Designing a nanobody against a Psychrobacter thioredoxin family protein

A cysteine sitting where a loop meets a helix is the landmark of this site on a thioredoxin family protein from Psychrobacter. The binder is a nanobody (VHH). All structures and outcomes here are computed predictions, and none comes from an experiment.

Target sequence: MHNGNNIKALRARIIEASPNLCSAESSDKWWLLGTSGCHLCEIAEQLMVRFQSVQPITYENVDIADFNEDLMMEFATTIPVILTPSKRLDYPFSVMDLQQLLAHN

Starting nanobody: QVQLVESGGGLVQAGGTLKLSCAASGSISSIHLMAWYRQAPGKQRELVASILSRGITIYADSVKGRFTISKDNAENTLYLRMNSLKPEDTAVYYCKAQQVLGDTRYEYWGQGTQVTVSS

The predicted pose of the binder on its target:
């Protein structure tokens, strides 16, 4: 379990590795880390879309295939992963886990 | 259930080559990720190499350029060809598989195979 300072640093590393992320606009969004061909990533996105329809969150898909190899190694066996500005949540996660994640921000 | 059996370890001199195999058997449909890990004495188990979906391969910096991961889908066997072996590569090497059934991820580990690199 990572503390908020570690997550802030991790998100900064990801912004450097992913030039398509707009740092100002993405700094408050939840990130759903995944990649194409990842079945659990598809399931996680379906859950995120349903959660977003009833809760006030915004999220962006972040493809770990765009990362440098060190970052890719960090997530390759754990995706899908949700990164908020302060928290990390690895699959599996439920609607209740997402609600708890929202409540702590 | 999935069983993973590693083989191909042994004693080799520095600069040598070994090829590890991991044969998967049992309910092997829906295995979508396979990886090699290693654990040296007194250290934490670390990821060495993995094949992700659609054949993307990743390697730890310490082995990049020397090790090659591959998979034979017809034989359901994962390989690790290790060239230019160093004493620092001495470890028990473990095969790992991730299987996805529905919305649930299952992980399976082999028993490990010892690799010892003498100087």
């Amino acid at each position: 379990m990572h503390n908020g300072n570690n997550i802030k640093a991790l998100r900064a590393r990801i912004i450097e590795a992913s030039p398509n992320l707009c740092s100002a606009e993405s700094s408050d969004k939840w990130w759903l880390l995944g990649t194409s061909g990842c079945h659990l990533c598809e399931i996680a996105e379906q859950l995120m879309v349903r959660f977003q329809s009833v809760q006030p969150i915004t999220y962006e898909n972040v493809d770990i295939a765009d990362f440098n190899e060190d970052l890719m190694m960090e997530f390759a066996t754990t995706i899908p992963v949700i990164l908020t500005p302060s928290k990390r949540l690895d699959y599996p996660f439920s609607v209740m886990d997402l609600q708890q994640l929202l409540a702590h921000n | 259930q999935v069983q993973l059996v590693e083989s191909g370890g042994g004693l080799v001199q520095a600069g040598g080559t070994l090829k590890l195999s991991c044969a998967a058997s049992g309910s092997i449909s829906s295995i979508h990720l396979m990886a090699w890990y290693r654990q040296a004495p007194g250290k934490q188990r670390e990821l060495v190499a993995s094949i992700l979906s659609r054949g993307i391969t990743i390697y730890a910096d310490s082995v990049k350029g020397r090790f090659t991961i591959s998979k034979d889908n017809a034989e359901n066997t994962l390989y690790l060809r290790m060239n230019s072996l160093k004493p620092e590569d001495t470890a028990v090497y473990y095969c790992k598989a991730q299987q996805v059934l529905g919305d649930t991820r299952y992980e399976y580990w082999g028993q490990g195979t010892q690799v010892t690199v003498s100087s």

Residues are numbered sequentially along each chain, without an antibody numbering scheme. Mutated residues always belong to the nanobody, and the partners they touch belong to the target. Each mutant is made from, and compared with, the best design so far, called the incumbent.

1. Problem: In CDR3, Val100 packs against the target's Leu40. Is valine 100 to leucine a predicted upgrade over the incumbent for binding? Solution: No, it's a large downgrade, and the starting design stays. No reliable pose emerges, so new contacts cannot be read. Leucine is just as hydrophobic but branches farther out, which suggests that shape matters here.

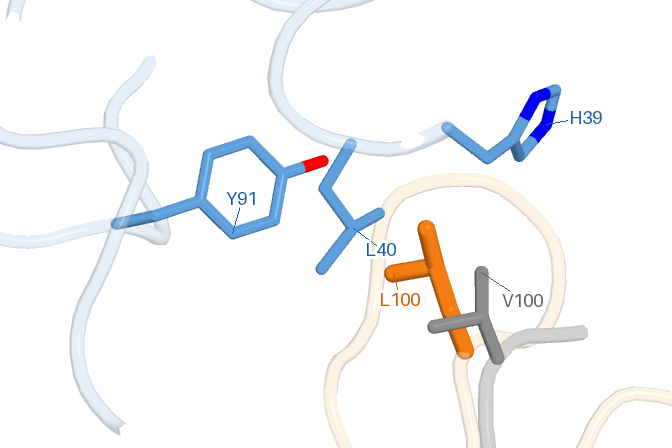
Valine 100 to leucine is laid onto the earlier pose near His39, Leu40 and Tyr91, with the old side chain gray, the new one orange and target residues blue. Dashes in these pictures mark polar contacts in a single prediction; only those that persist from model to model count as bonds in the text.

2. Problem: Arg105 in CDR3 rests on Leu40 and hydrogen-bonds to the backbone of Thr78 and Ile79. How would you characterise the impact of arginine 105 to valine on the modelled bound state? Solution: It is greatly destabilised, with no dependable pose, and the incumbent stays. Valine probably lacks both the reach and the hydrogen-bond donors that this stretch of backbone calls for.

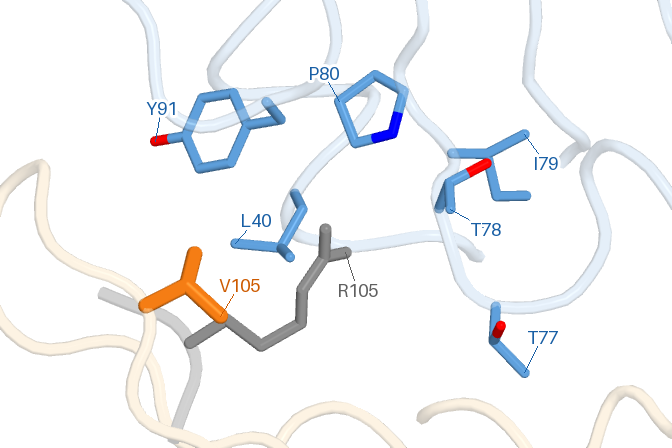
Arginine 105 to valine is shown with the target's Leu40, Thr78 and Ile79.

3. Problem: A mutant combines leucine 33 to isoleucine, aspartate 103 to glutamate and arginine 105 to histidine. Leu33 in CDR1 lies against Thr77, Asp103 in CDR3 touches Ile43 and bonds through its backbone to Tyr91, and Arg105 holds Leu40, Thr78 and Ile79. Is this mutant predicted to out-bind the incumbent? Solution: No, it falls far short and is dropped. Its placement is uncertain. Losing arginine is a plausible cause, given mutant 2, but three simultaneous mutations leave that unproven.

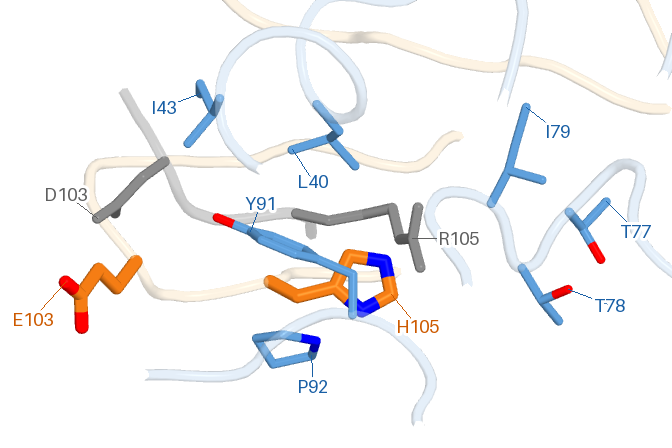
Arginine 105 to histidine and aspartate 103 to glutamate appear near the target's Leu40, Ile43, Thr78 and Tyr91.

4. Problem: Leu52 in CDR2 packs against Ala76, while Thr57 in CDR2 grazes Glu69 and Lys96 in CDR3 grazes Thr77. Is predicted binding gained or reduced with leucine 52 to phenylalanine, threonine 57 to tryptophan and lysine 96 to glycine? Solution: Sharply reduced, so the incumbent remains. The model finds no convincing pose. Two aromatic rings may crowd CDR2, or glycine may loosen the base of CDR3.

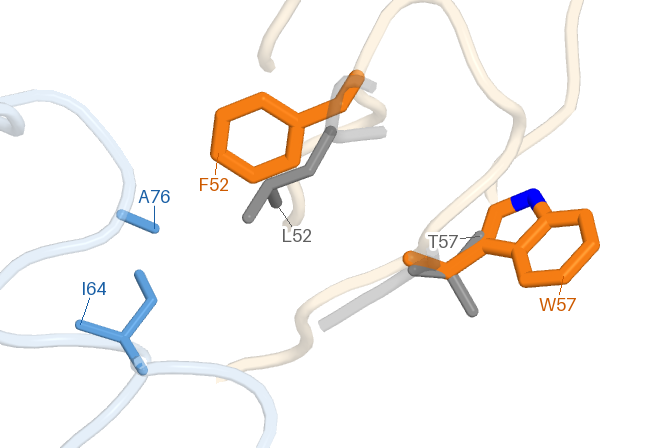
Leucine 52 to phenylalanine and threonine 57 to tryptophan are laid onto the earlier pose, with the target's Ile64 and Ala76.

5. Problem: Leu33 contacts Thr77. In CDR2, Ser53 hydrogen-bonds to the backbone of Ser36, and Tyr59 bonds through its own backbone to Glu69. Do leucine 33 to serine, serine 53 to arginine and tyrosine 59 to arginine make a predicted upgrade? Solution: No, they're a downgrade and are discarded. The pose is unresolved. Serine gives up hydrophobic surface and the arginines add charged bulk, and either could be responsible.

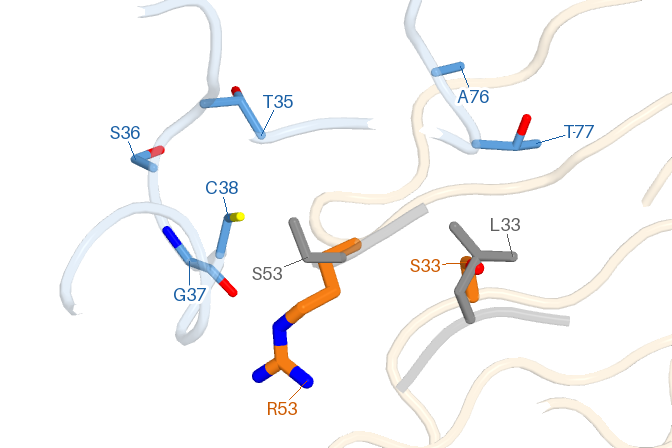
Serine 53 to arginine and leucine 33 to serine are shown with the target's Ser36, Cys38, Ala76 and Thr77.

6. Problem: Ser53 bonds to Ser36, Tyr59 to Glu69, and Asp103 meets Ile43 and Tyr91. What do serine 53 to leucine, tyrosine 59 to phenylalanine and aspartate 103 to glutamate do to the modelled bound state? Solution: It is stabilised, and this mutant becomes the incumbent. Leu53 trades the hydrogen bond for packing against Cys38, while Phe59 and Glu103 keep their predecessors' contacts. Covering the fairly nonpolar cysteine is a plausible benefit, though no mutation is tested alone here.

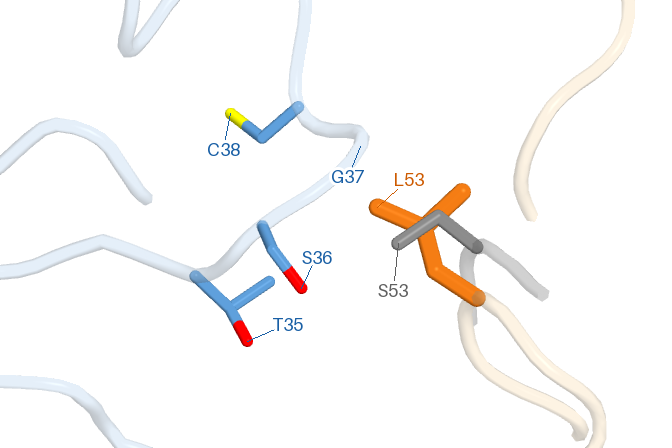
Serine 53 to leucine is shown beside the target's Thr35, Ser36, Gly37 and Cys38.

7. Problem: His32 in CDR1 has no steady contact with the target. Is the histidine 32 to phenylalanine mutant expected to out-bind the incumbent? Solution: No, it falls short and is set aside. The ring does reach Cys38, so the contacts do not explain the loss. It may compete with Leu53 for the same surface.

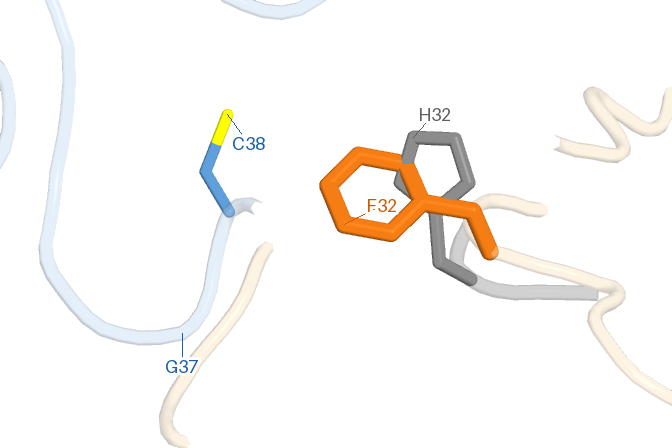
Histidine 32 to phenylalanine appears with the target's Gly37 and Cys38.

8. Problem: Phe59 uses its backbone to hydrogen-bond to Glu69. Is predicted binding gained or reduced with phenylalanine 59 to tyrosine? Solution: Neither; it's about unchanged, and Phe59 stays. The bond persists, as suits a contact that needs no side chain. This reversal suggests that mutant 6 owes its gain to position 53, position 103 or both.

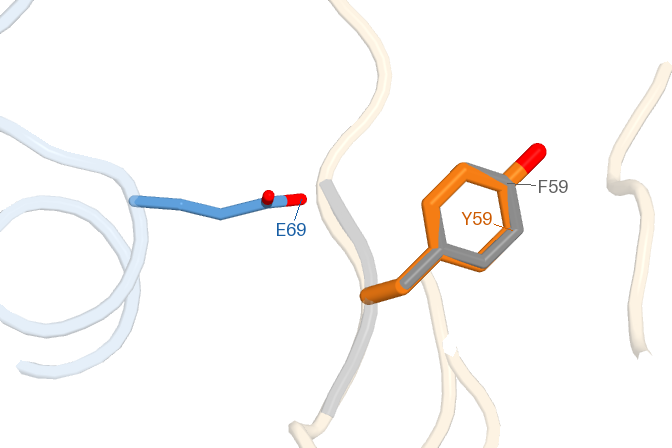
Phenylalanine 59 to tyrosine is shown next to the target's Glu69.

9. Problem: In CDR2, Arg54 hydrogen-bonds to Ser36 and Ile58 lies across Glu69, Met72 and Met73, while Glu103 in CDR3 meets Ile43 and Tyr91. Do arginine 54 to proline, isoleucine 58 to threonine and glutamate 103 to tryptophan upgrade predicted binding? Solution: No, they're a downgrade, and the incumbent holds. Pro54 makes no steady contact, Thr58 keeps only the methionines, and Trp103 retains both partners. The nanobody also loses Leu52's packing on Ala76 and framework Lys64's salt bridge to Glu69. A weaker grip around CDR2 seems the likely cause.

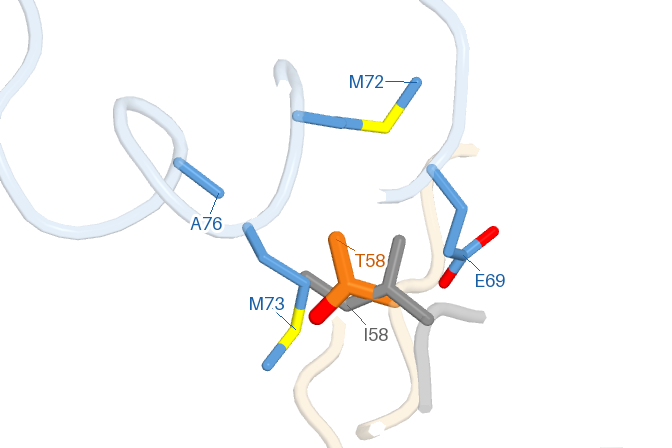
Isoleucine 58 to threonine is shown with the target's Glu69, Met72, Met73 and Ala76.

10. Problem: Thr104 in CDR3 only brushes Leu40. How would you characterise the impact of threonine 104 to aspartate on the modelled bound state? Solution: It is destabilised, and threonine stays. Aspartate brushes Leu40 too, so contacts offer no explanation. A second negative charge beside the nanobody's Glu103 might disturb the loop.

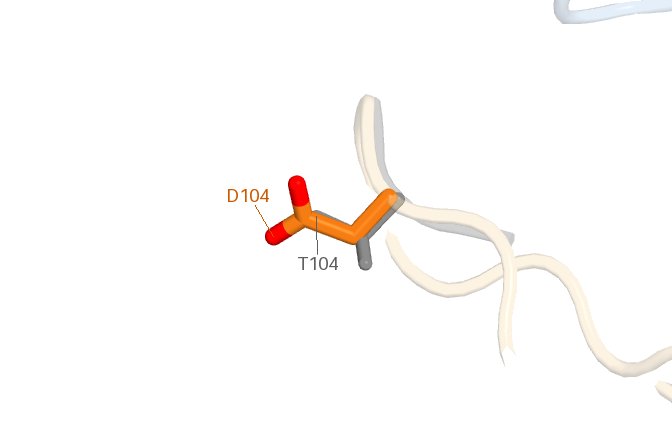
Threonine 104 to aspartate is shown with no target residue close enough to be drawn.

11. Problem: Leu53 covers Cys38, while the backbones of Phe59 and of Gly102 in CDR3 bond to Glu69 and His39, respectively. Is a mutant with leucine 53 to isoleucine, phenylalanine 59 to valine and glycine 102 to alanine predicted to out-bind the incumbent? Solution: No, it roughly ties and is not kept. Ile53 touches Gly37 as well as Cys38, both backbone bonds survive, and the nanobody's Lys64 stops packing against Glu69. The substitutions may each be tolerated, or their effects may cancel.

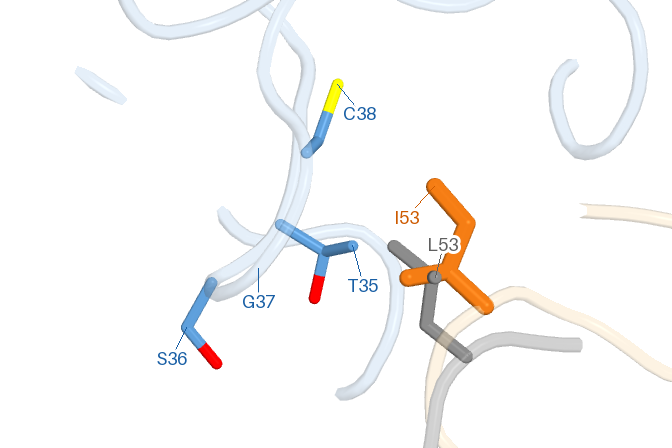
Leucine 53 to isoleucine appears beside the target's Ser36, Gly37 and Cys38.

12. Problem: Leu53 touches Cys38, Arg54 bonds to Ser36, and Val100 rests on Leu40. Is predicted binding gained or reduced with leucine 53 to isoleucine, arginine 54 to asparagine and valine 100 to glutamine? Solution: Gained, by a wide margin, making this the new incumbent. Ile53 sits on Gly37, and the nanobody's His32 now reaches Cys38. Asn54 hydrogen-bonds to Thr35 and Ser36, including the latter's backbone, and packs against Ser36. Gln100 packs on His39 and Leu40 and bonds to their backbone. Leu52's packing on Ala76 and Ile58's on Glu69 are lost. The two amides probably help by satisfying exposed polar groups, but the credit belongs to the set.

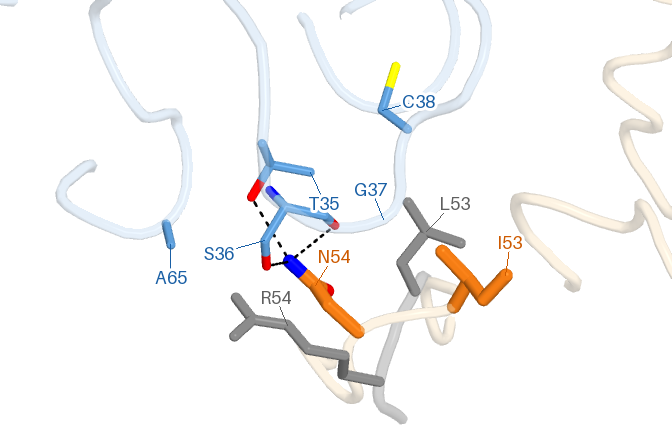
Arginine 54 to asparagine and leucine 53 to isoleucine are shown with the target's Thr35, Ser36, Gly37 and Cys38.

13. Problem: Ile53 contacts Gly37, Gln100 grips His39 and Leu40, and Gly102 bonds to His39. Do isoleucine 53 to glutamine, glutamine 100 to isoleucine and glycine 102 to isoleucine make a predicted upgrade? Solution: No, they're a steep downgrade and are dropped. No trustworthy pose results. Isoleucine cannot make the side-chain hydrogen bonds of Gln100, though bulk at 102 or polarity at 53 could also hurt.

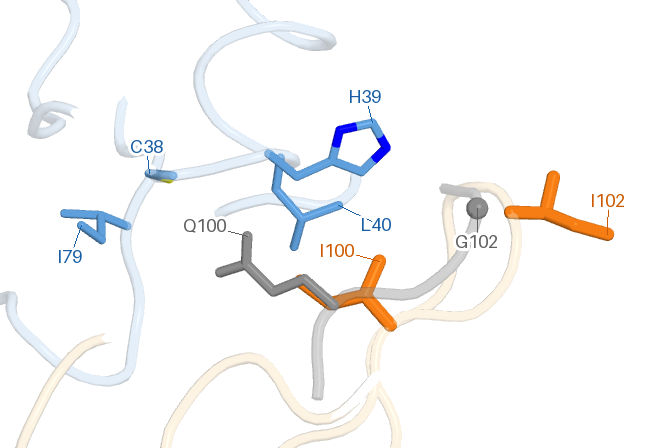
Glutamine 100 to isoleucine and glycine 102 to isoleucine appear near the target's Cys38, His39 and Leu40.

14. Problem: Leu33 now packs against Ala76 and Thr77, Ile53 against Gly37, and Ile58 against Met72 and Met73. How do leucine 33 to valine, isoleucine 53 to glutamate and isoleucine 58 to threonine affect the modelled bound state? Solution: It is destabilised, and the incumbent stands. Val33 and Glu53 only skim their partners, while Thr58 keeps both methionines. The nanobody's His32 gains a bond to the Gly37 backbone and its Ile56 reaches Thr35, but these apparently cannot repay the thinner hydrophobic packing.

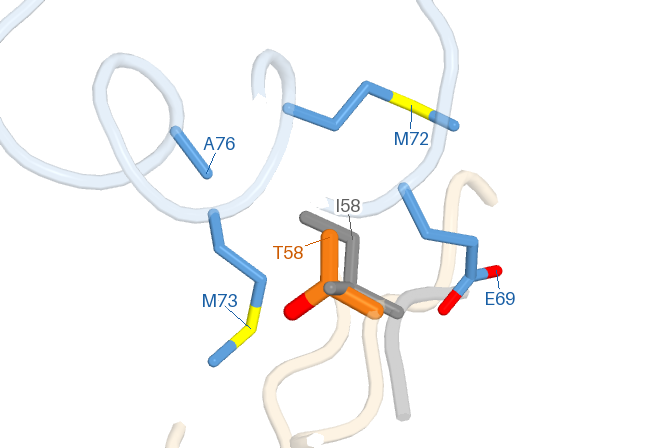
Isoleucine 58 to threonine is shown near the target's Met72, Met73 and Ala76.

15. Problem: In this incumbent, His32 packs against Cys38. Is the histidine 32 to phenylalanine mutant expected to out-bind it? Solution: Yes, it is, and it takes over. Phe32 contacts Thr35, Gly37, Cys38 and Ile79. The same mutation lowers predicted binding in mutant 7, where the ring reaches only Cys38. The mutations of mutant 12 probably let it settle into a fuller niche, perhaps because residue 53 has moved off the cysteine.

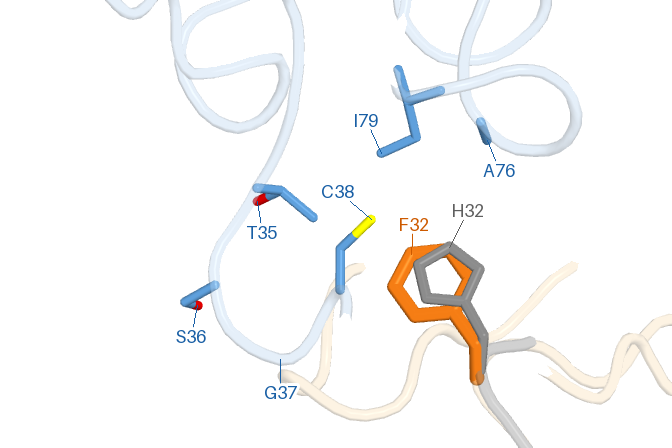
Histidine 32 to phenylalanine is shown among the target's Thr35, Gly37, Cys38 and Ile79.

16. Problem: Leu52 lightly touches Thr35 and Ala76, Thr57 lightly touches Glu69 and Met72, and Ile58 packs on Met72 and Met73. Is predicted binding gained or reduced with leucine 52 to phenylalanine, threonine 57 to aspartate and isoleucine 58 to valine? Solution: Greatly reduced, so the incumbent stays. Phe52 packs against Thr35, Ile64 and Ala76, Val58 adds Glu69 to the methionines, and Asp57 grazes only Glu69. The nanobody's Leu33 loses its packing on Ala76. The ring may displace Leu33, or Asp57 may repel Glu69.

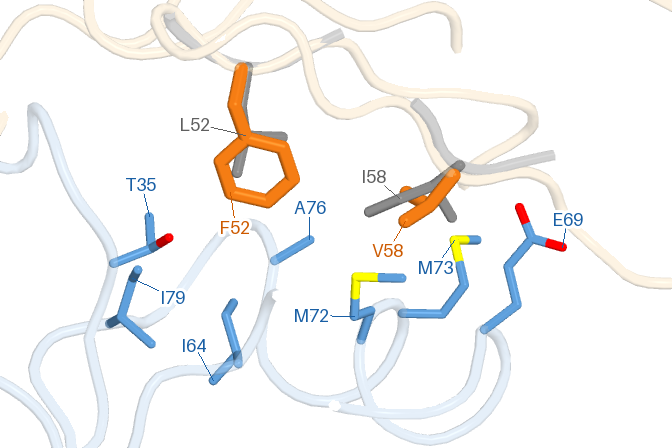
Isoleucine 58 to valine and leucine 52 to phenylalanine appear with the target's Thr35, Ile64, Met72, Met73 and Ala76.

The best design overall is mutant 15, which has a confidently modelled interface and is predicted to bind far better than the start. It carries forward Phe32, Ile53, Asn54, Phe59, Gln100 and Glu103.

Final nanobody: QVQLVESGGGLVQAGGTLKLSCAASGSISSIFLMAWYRQAPGKQRELVASILINGITIFADSVKGRFTISKDNAENTLYLRMNSLKPEDTAVYYCKAQQQLGETRYEYWGQGTQVTVSS

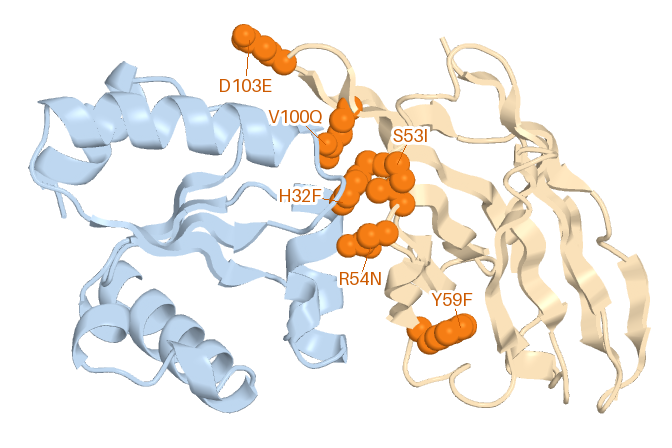
The final complex has the target in pale blue, the nanobody in pale orange and side chains that differ from the start as orange spheres.

Around the target's cysteine loop, the predictions favor an aliphatic residue at nanobody position 53, asparagine at 54 bonding to Thr35 and Ser36, and phenylalanine at 32 once its neighbours suit it. In CDR3 they favor side chains that bond to target backbone: Gln100 at His39 and Leu40, and Arg105 at Thr78, Ile79 and Tyr91. Gln98 adds an untested bond to Thr77.

Along the target's Met72, Met73 and Ala76, they favor keeping the nanobody's hydrophobic Leu33, Leu47, Ile56 and Ile58, with Lys64 pairing with Glu69 nearby. Position 59 bonds through its backbone and accepts either phenylalanine or tyrosine.

The predictions argue against valine at 105, leucine at 100 and aspartate at 104. On the weaker evidence of combined mutations, they also discourage phenylalanine at 52, polar or charged replacements for the aliphatic residue at 53, and smaller residues at 33 and 58.